User: How does an antibody grip a loop-rich site that mixes greasy side chains, positive charges and backbone groups needing hydrogen bonds? My target is a CheW-like domain-containing protein from unclassified Acidobacteriota.

Target: MKLLLISVGRGRYAVAADAVTRILDPERQPDFRREGGGGDAIERGVRYPVLDLHAAAGETPGPSCVYLMVEGRGGRAVLPVDSAEAIREVAASAIAPLPSFIFASPKRLFRGIFSDGLEPRLLLDVDGLS

Starting Fv: VH: QVQLQQPGTDLVKPGASVKLSCKASGYTFTDNWMHWVKQRPGQGLEWIGNIYPGDDDINQNEKFKNKATLTVDKSSSTAYMHLSSLTSEDSAVYYCAIEEFGALYWGQGTTLTVSS VL: DIVMTQSQKFMSTSVGDRVSVTCKASQNVWNFVAWYQQKPGQSPKALIYSASIRKSGVPDRFTGSGSGTDFTLTISDVQSEDLTEYFCEQIFNPPATFGGGTKLEIK

Backbone model:
Amino acid sequence: MKLLLISVGRGRYAVAADAVTRILDPERQPDFRREGGGGDAIERGVRYPVLDLHAAAGETPGPSCVYLMVEGRGGRAVLPVDSAEAIREVAASAIAPLPSFIFASPKRLFRGIFSDGLEPRLLLDVDGLS
Amino acid sequence: QVQLQQPGTDLVKPGASVKLSCKASGYTFTDNWMHWVKQRPGQGLEWIGNIYPGDDDINQNEKFKNKATLTVDKSSSTAYMHLSSLTSEDSAVYYCAIEEFGALYWGQGTTLTVSS
Amino acid sequence: DIVMTQSQKFMSTSVGDRVSVTCKASQNVWNFVAWYQQKPGQSPKALIYSASIRKSGVPDRFTGSGSGTDFTLTISDVQSEDLTEYFCEQIFNPPATFGGGTKLEIK
């Protein structure tokens, strides 16, 4: 699988590269903004849910530098990240599955864990975002 | 704020059954797994299983497969654990818990005493 | 089932000391280890998740470390309220399992 490696605070994550449809920047795109309080984003007048991984981890929200539009079976969401690091090819056999209830909210947030060399990364379940 | 309300104590006779309750508030009940954990002095903590109230999906420790049955009542935001064929080995504190990203948030527990 | 072993059931320490509580998993659990504190008559309270990340509101004298099979909770500058019981948990492979606990005592 081609995975986009991302960082959010202290969190090390990944998302399927083909699930990322756009990169959004509110400083360069007047038709994109995140609403105050952080639950939704507006892009060209369309409202999208925001998956805030700082809030999901119970951490104080920090500034985010990059916004990713991600698409799964349940629809689209906006994913704030501190950095998009690299794309890696990762074999499906290298991804250890996780129980559906680990790091719960909603039913399943992550689908697996793998090593990118030295440290583990959690693979987001884009179909669980909605 | 999240609250998990459990009765403090329950006293039952051997061979009977009991239904322990956990009333949840402060979050969307259907959107988080409810866990159950048994604590006995000297035996430590044992995970019994969990249930997802949104669709009644259940994961259960095989050790408790024939002892515990997990259910929910969505209208009252209450989770239940039914314990059958009680013996003195079932005397314990029983906790309900939800996950707060990476770790459990625990109710205060119900102390179950199976009196001989 | 994955066995979580805390080899020391009791540890003696003094206020102001540094103490380390260990936990060993019977197989690789990656970093899916949580640490809990439990005071007598109370429910457990989470301190650490993902082996090393403090829960919000936990004092920075509590530090978690390790990955794979060997995990450590370190308490620097021990306070009197820290003289209680600590246990580890893994949830990587169901059933979730807990260490047997380590009680910190004054000495």
């Amino acid at each position: 699988m081609k995975l986009l490696l991302i960082s959010v605070g202290r969190g090390r994550y990944a998302v399927a590269a083909d699930a990322v449809t756009r990169i959004l920047d509110p400083e360069r795109q007047p038709d994109f903004r995140r609403e105050g309080g952080g639950g939704d984003a507006i892009e060209r007048g369309v409202r999208y849910p925001v998956l805030d991984l700082h809030a999901a981890a119970g951490e104080t929200p920090g500034p985010s530098c990059v916004y990713l539009m991600v698409e799964g079976r349940g629809g689209r969401a906006v994913l704030p990240v501190d950095s998009a690091e690299a794309i890696r090819e990762v074999a499906a056999s290298a991804i250890a599955p996780l129980p559906s209830f680990i790091f719960a909210s909603p039913k399943r947030l992550f689908r697996g864990i793998f090593s990118d060399g030295l440290e583990p990364r959690l693979l987001l379940d884009v179909d669980g975002l909605s | 704020q999240v609250q998990l309300q459990q009765p403090g104590t329950d006293l039952v006779k051997p061979g009977a059954s009991v239904k322990l309750s956990c009333k949840a508030s402060g979050y969307t009940f259907t959107d988080n797994w409810m866990h159950w954990v048994k604590q006995r002095p000297g035996q430590g903590l044992e995970w019994i299983g969990n249930i997802y109230p949104g669709d009644d999906d259940i994961n259960q420790n095989e050790k408790f497969k024939n002892k515990a049955t997990l259910t929910v009542d969505k209208s009252s935001s209450t989770a239940y654990m039914h314990l059958s064929s009680l013996t003195s080995e079932d005397s314990a504190v029983y906790y309900c818990a939800i996950e707060e990203f990476g770790a459990l948030y625990w109710g205060q527990g119900t102390t179950l005493t199976v009196s001989s | 089932d994955i066995v979580m072993t805390q080899s020391q059931k009791f540890m003696s320490t003094s206020v102001g000391d540094r103490v380390s509580v260990t936990c060993k998993a019977s197989q690789n659990v990656w970093n899916f280890v949580a640490w809990y504190q439990q005071k007598p008559g109370q429910s457990p309270k989470a301190l650490i998740y993902s082996a090393s990340i403090r829960k919000s509101g936990v004092p920075d004298r509590f530090t978690g470390s390790g990955s794979g099979t060997d995990f450590t909770l370190t308490i620097s500058d021990v306070q009197s309220e820290d003289l209680t019981e600590y246990f580890c948990e893994q949830i990587f492979n169901p059933p979730a399992t807990f260490g047997g606990g380590t009680k910190l005592e004054i000495k």

Advisor: It has to cover the greasy surface while giving polar groups partners to replace water. All structures and binding changes here are computed predictions, not observations. H: and L: mark the antibody's heavy and light chains, each numbered sequentially; unprefixed residues are the target's. Each trial is compared with the baseline, the best design so far.

User: L:F32A, L:I53R and L:A96L together would impair recognition. True?

Advisor: Not true; predicted recognition improves greatly, and this becomes the baseline. L:A32 gives up the phenylalanine's contacts with L98, I102, F103, I113 and L122. However, L:L96 reaches F101, L:R53 hydrogen-bonds to the backbone of R10, which isoleucine only grazes, and L:I91 shifts from F101 to F103. These gains may outweigh the lost ring, but no mutation can be credited alone.

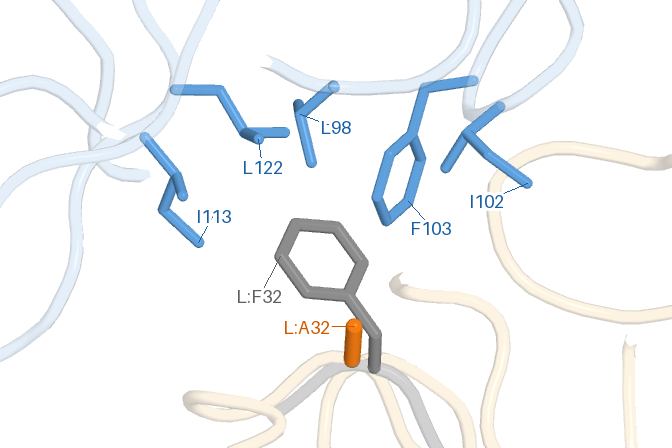
L:F32A beside L98, I102, F103, I113 and L122, with the old side chain gray, the new orange and target residues blue. Each close-up shows one of several predicted models, with close polar atoms joined by dashes; the description keeps to bonds found in a majority of the models.

User: Is the variant with H:W33N, H:Y52E and L:K55Q a stronger or weaker binder?

Advisor: Much weaker, as predicted, with no reliable pose. In the baseline, H:W33 lies against F101 and K107, H:Y52 also flanks K107, and L:K55 has no steady contact. Losing both rings plausibly strips the lysine's cover.

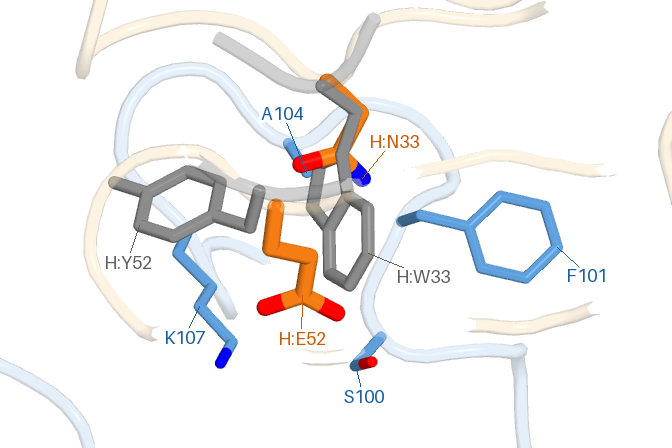
H:W33N and H:Y52E overlaid on the baseline pose near F101 and K107.

User: Does H:E99N with L:R53K strengthen, weaken or preserve binding?

Advisor: Strengthens, by this estimate, so both carry forward. In CDR-H3, the glutamate touches F103 and bonds to the A104 backbone; asparagine instead bonds to the F101 backbone and touches A104. A neutral amide may suit this greasy loop better. L:K53 still rests against R10 without the backbone bond, while L:Y49 gains a hydrogen bond to R10.

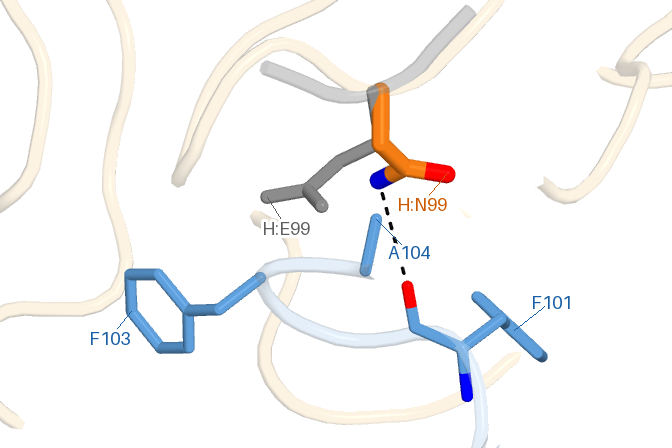
H:E99N beside F101, F103 and A104.

User: Predict the effect of H:N50L, H:D57K and L:I91W on complex formation.

Advisor: It is predicted to be strongly disfavoured, and the pose changes. H:L50 meets P30 instead of F101, and L:W91 leaves I102 and F103 for R22, E43 and R44. H:K57 loses the aspartate's salt bridge to K107. Charge reversal and added bulk may both spoil the original fit.

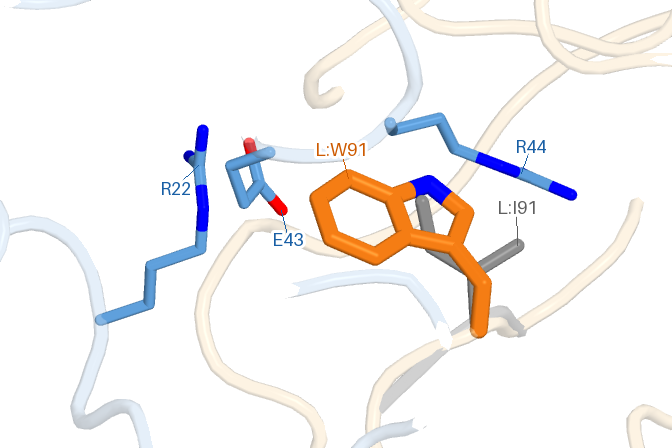
L:I91W near R22, E43 and R44, with the two designs superposed.

User: Are H:N50D, H:F101T and L:L96G likely to hurt the interaction?

Advisor: Yes, badly; the prediction finds no convincing pose. The antibody's H:F101 normally contacts Y13, A56, A57, F103 and F110, a spread threonine probably cannot cover. The other mutations put a charge beside the target's F101 and remove a leucine touching it.

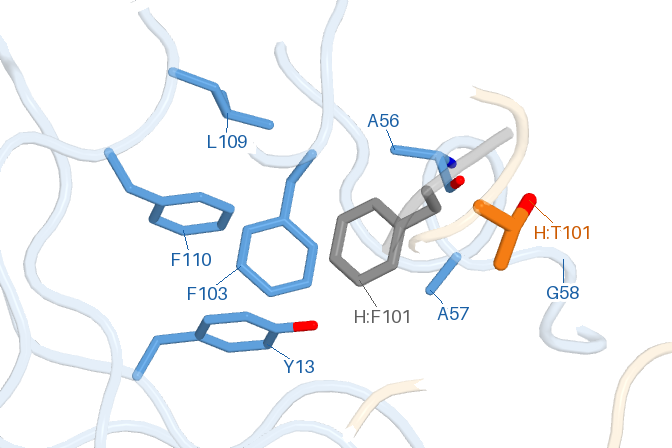
H:F101T overlaid on the baseline pose near Y13, A56, A57, F103 and F110.

User: H:D55S, H:N99Q and L:R54Y would impair recognition. True?

Advisor: True, severely so in the prediction, with the pose uncertain. Serine cannot keep the H:D55 salt bridge to K107, and glutamine lengthens the amide that bonds to the F101 backbone. L:R54 bonds to R10 through its own backbone, so that mutation's effect is unclear.

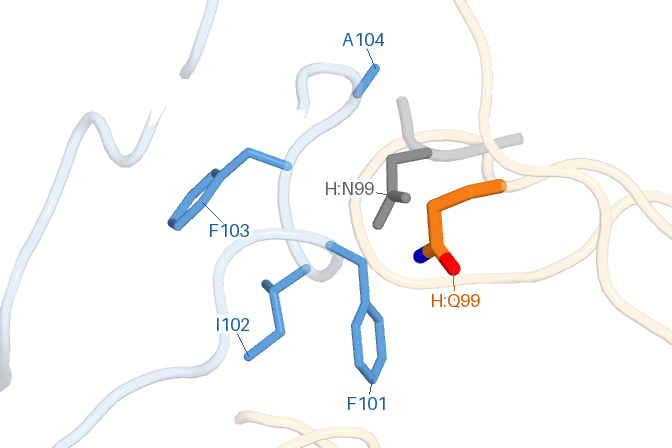
H:N99Q beside F101, I102, F103 and A104.

User: Is the variant with H:D31N, H:N99Q and L:N31G stronger or weaker?

Advisor: Predicted weaker. H:N31 keeps its backbone bond to S105. H:Q99 bonds to the backbone of I102 instead of F101, and touches I102 and F103 rather than A104. L:G31 loses P120, as does neighbouring L:W30, and H:W33 loses its bond to the K107 backbone. Glutamine can thus be accommodated, but the surrounding fit appears to loosen.

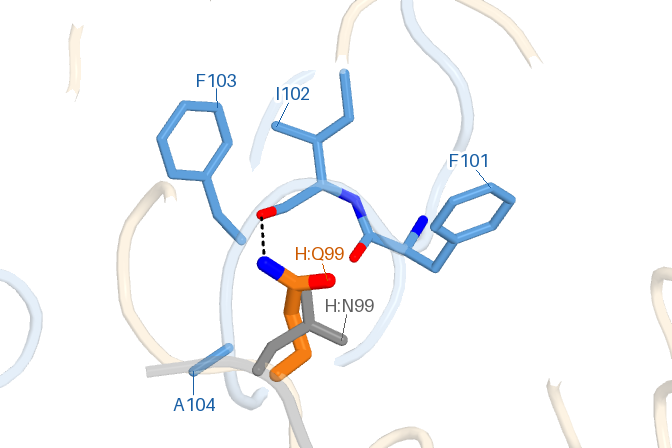
H:N99Q with the target loop from F101 to A104.

User: What is your estimate for H:D55Q with H:N99F?

Advisor: Binding weakens sharply, by this estimate, and no pose is dependable. Glutamine lacks the charge that pairs with K107, while phenylalanine cannot replace the asparagine's hydrogen bond and may crowd the loop.

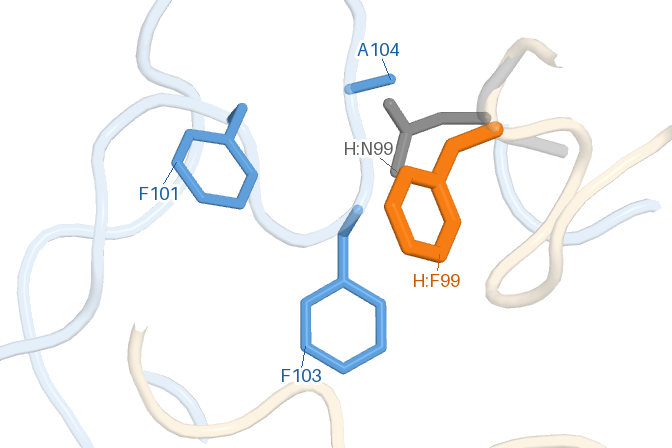
H:N99F overlaid on the baseline pose near F101, F103 and A104.

User: Predict how H:D55E with L:F92Y affects complex formation.

Advisor: It is predicted to be strongly disfavoured. H:E55 keeps the charge but loses the K107 salt bridge, suggesting that length matters too. L:Y92 keeps L98 and trades A96 for a hydrogen bond to the P97 backbone. H:N32 gains A104, but H:W33 loses its K107 backbone bond and L:I91 loses F103.

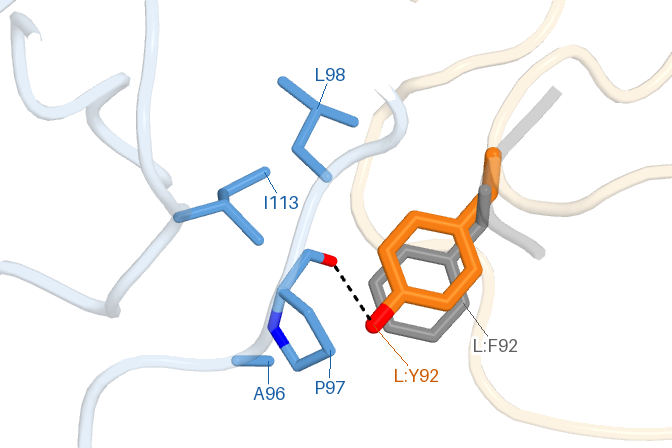
L:F92Y beside A96, P97, L98 and I113.

User: Are H:W33R and L:P94I likely to hurt?

Advisor: Yes, the predicted loss is large, with no trustworthy pose. Arginine replaces a ring spanning S100, F101 and K107 with a charge that may repel the lysine. Removing L:P94, which touches P99 and F101, may also reshape CDR-L3.

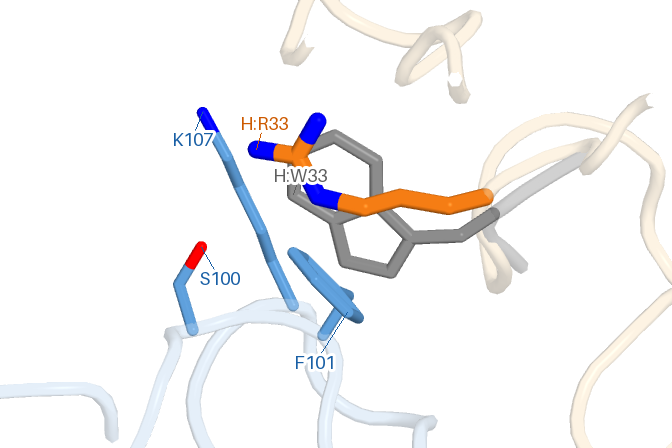
H:W33R overlaid on the baseline pose near S100, F101 and K107.

User: H:D31N, H:Y52Q and L:K53Y would impair recognition. True?

Advisor: True; predicted recognition falls steeply, and the pose is unresolved. H:D31N keeps its S105 bond in an earlier trial, so suspicion falls more on losing the H:Y52 ring against K107, or replacing flexible L:K53 with a ring beside R10.

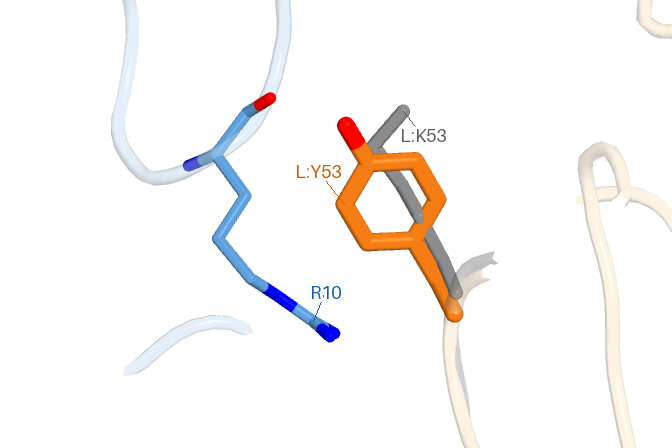
L:K53Y overlaid on the baseline pose near R10.

User: Is the variant with H:N59H, L:N31S and L:F92L stronger or weaker?

Advisor: Far weaker in the prediction, without a settled pose. The original residues touch F101, P120, and A96 with L98, respectively. These modest changes may disturb several close fits at once, though the contacts do not explain so large a drop.

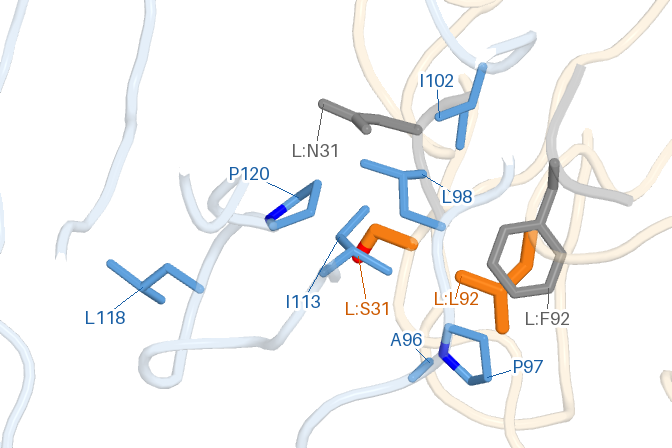
L:F92L and L:N31S near A96, L98 and P120.

User: Do H:G102V, L:K53E and L:F92Y strengthen, weaken or preserve binding?

Advisor: They weaken it greatly, by this estimate, leaving no credible pose. H:G102 only brushes F103, but valine could restrict the CDR-H3 backbone. L:F92Y adds a hydroxyl near A96 and L98. L:E53 might be expected to attract R10, yet it does not rescue this combination.

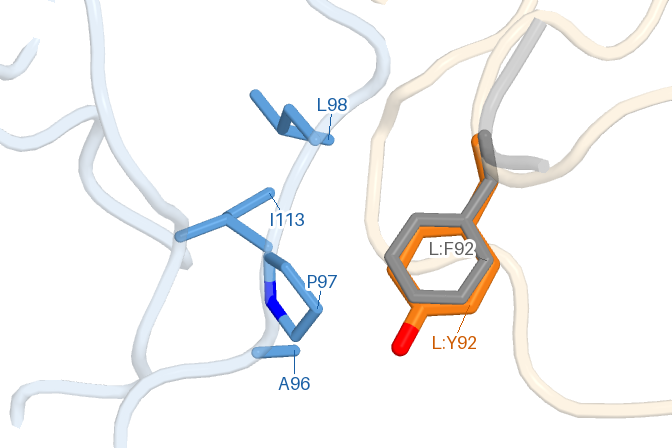
L:F92Y with A96, P97, L98 and I113.

User: Predict the effect of H:Y52R with L:N31D on complex formation.

Advisor: It is predicted to be heavily disfavoured, with no clear pose. Arginine puts positive charge where tyrosine lies along K107, and aspartate puts negative charge against nonpolar P120. Either could be costly.

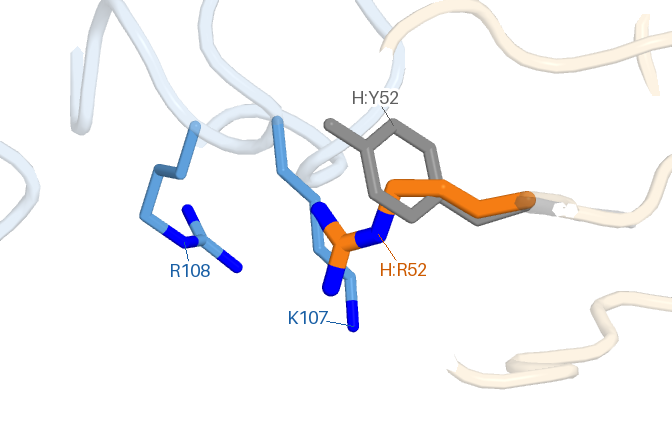
H:Y52R overlaid on the baseline pose near K107 and R108.

User: Are H:D31I and H:D55Y likely to hurt?

Advisor: Yes, predicted binding suffers greatly, and the placement is uncertain. Isoleucine could in principle keep the backbone bond from H:D31 to S105, so the lost salt bridge between H:D55 and K107 seems the likelier cause.

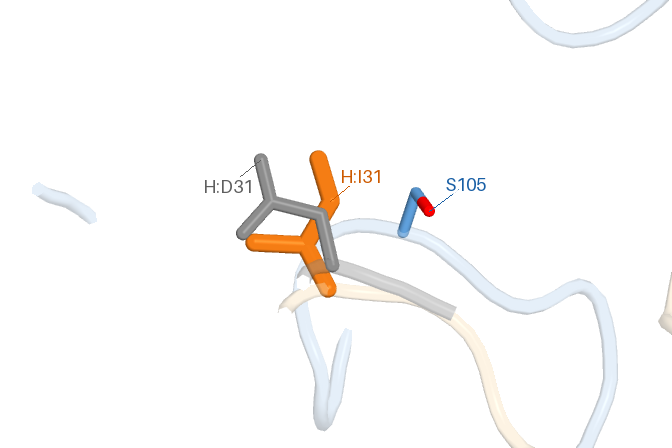
H:D31I overlaid on the baseline pose near S105.

User: L:Y49P with L:L96K would impair recognition. True?

Advisor: True, and by a wide predicted margin, with no firm pose. Proline cannot reproduce the framework tyrosine's hydrogen bonds to R10 and the A57 backbone. Lysine brings a charge to where leucine covers F101.

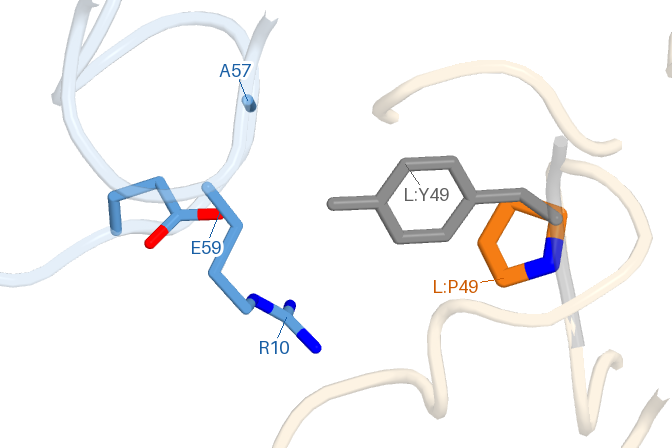
L:Y49P overlaid on the baseline pose near R10, A57 and E59.

User: Which design comes out best, and what does this target want?

Advisor: The best carries H:E99N, L:F32A, L:I53K and L:A96L. It is predicted to bind far better than the start, with a confidently modelled interface.

Final Fv: VH: QVQLQQPGTDLVKPGASVKLSCKASGYTFTDNWMHWVKQRPGQGLEWIGNIYPGDDDINQNEKFKNKATLTVDKSSSTAYMHLSSLTSEDSAVYYCAINEFGALYWGQGTTLTVSS VL: DIVMTQSQKFMSTSVGDRVSVTCKASQNVWNAVAWYQQKPGQSPKALIYSASKRKSGVPDRFTGSGSGTDFTLTISDVQSEDLTEYFCEQIFNPPLTFGGGTKLEIK

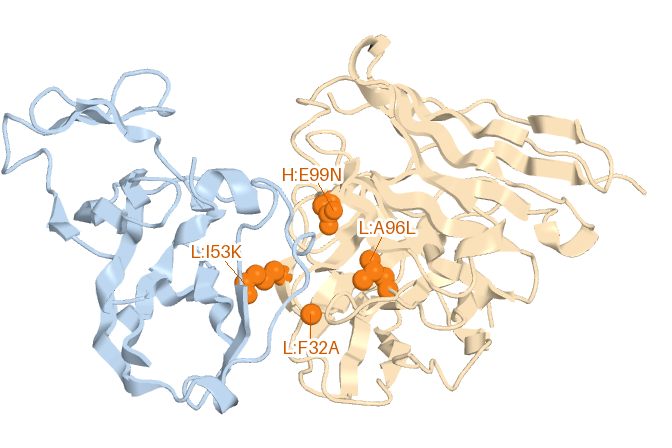
The final complex, with the target pale blue, the antibody pale orange and side chains differing from the start as orange spheres.

Because the mutations come in groups, individual preferences are inferences. The predictions favour enclosing the target's F101 with H:W33, H:H35, H:W47, H:N50, H:N59, L:P94 and L:L96, while a small neutral amide, H:N99, bonds to its backbone. They favour nonpolar side chains nearby: H:F101 against F103 and F110, L:I91 against I102 and F103, L:F92 against L98, and L:W30 across I113 to S115 and P120.

For K107, they favour the rings of H:W33 and H:Y52 plus short acids at H:D55 and H:D57; every variant altering H:D55 fares far worse, even with glutamate. For R10, they favour a hydrogen-bonding L:Y49 beside a flexible L:K53. They argue against positive charge near K107, any new charge against F101, larger replacements for H:N99 or L:I91, and removing the rings that cover F101, F110 and K107.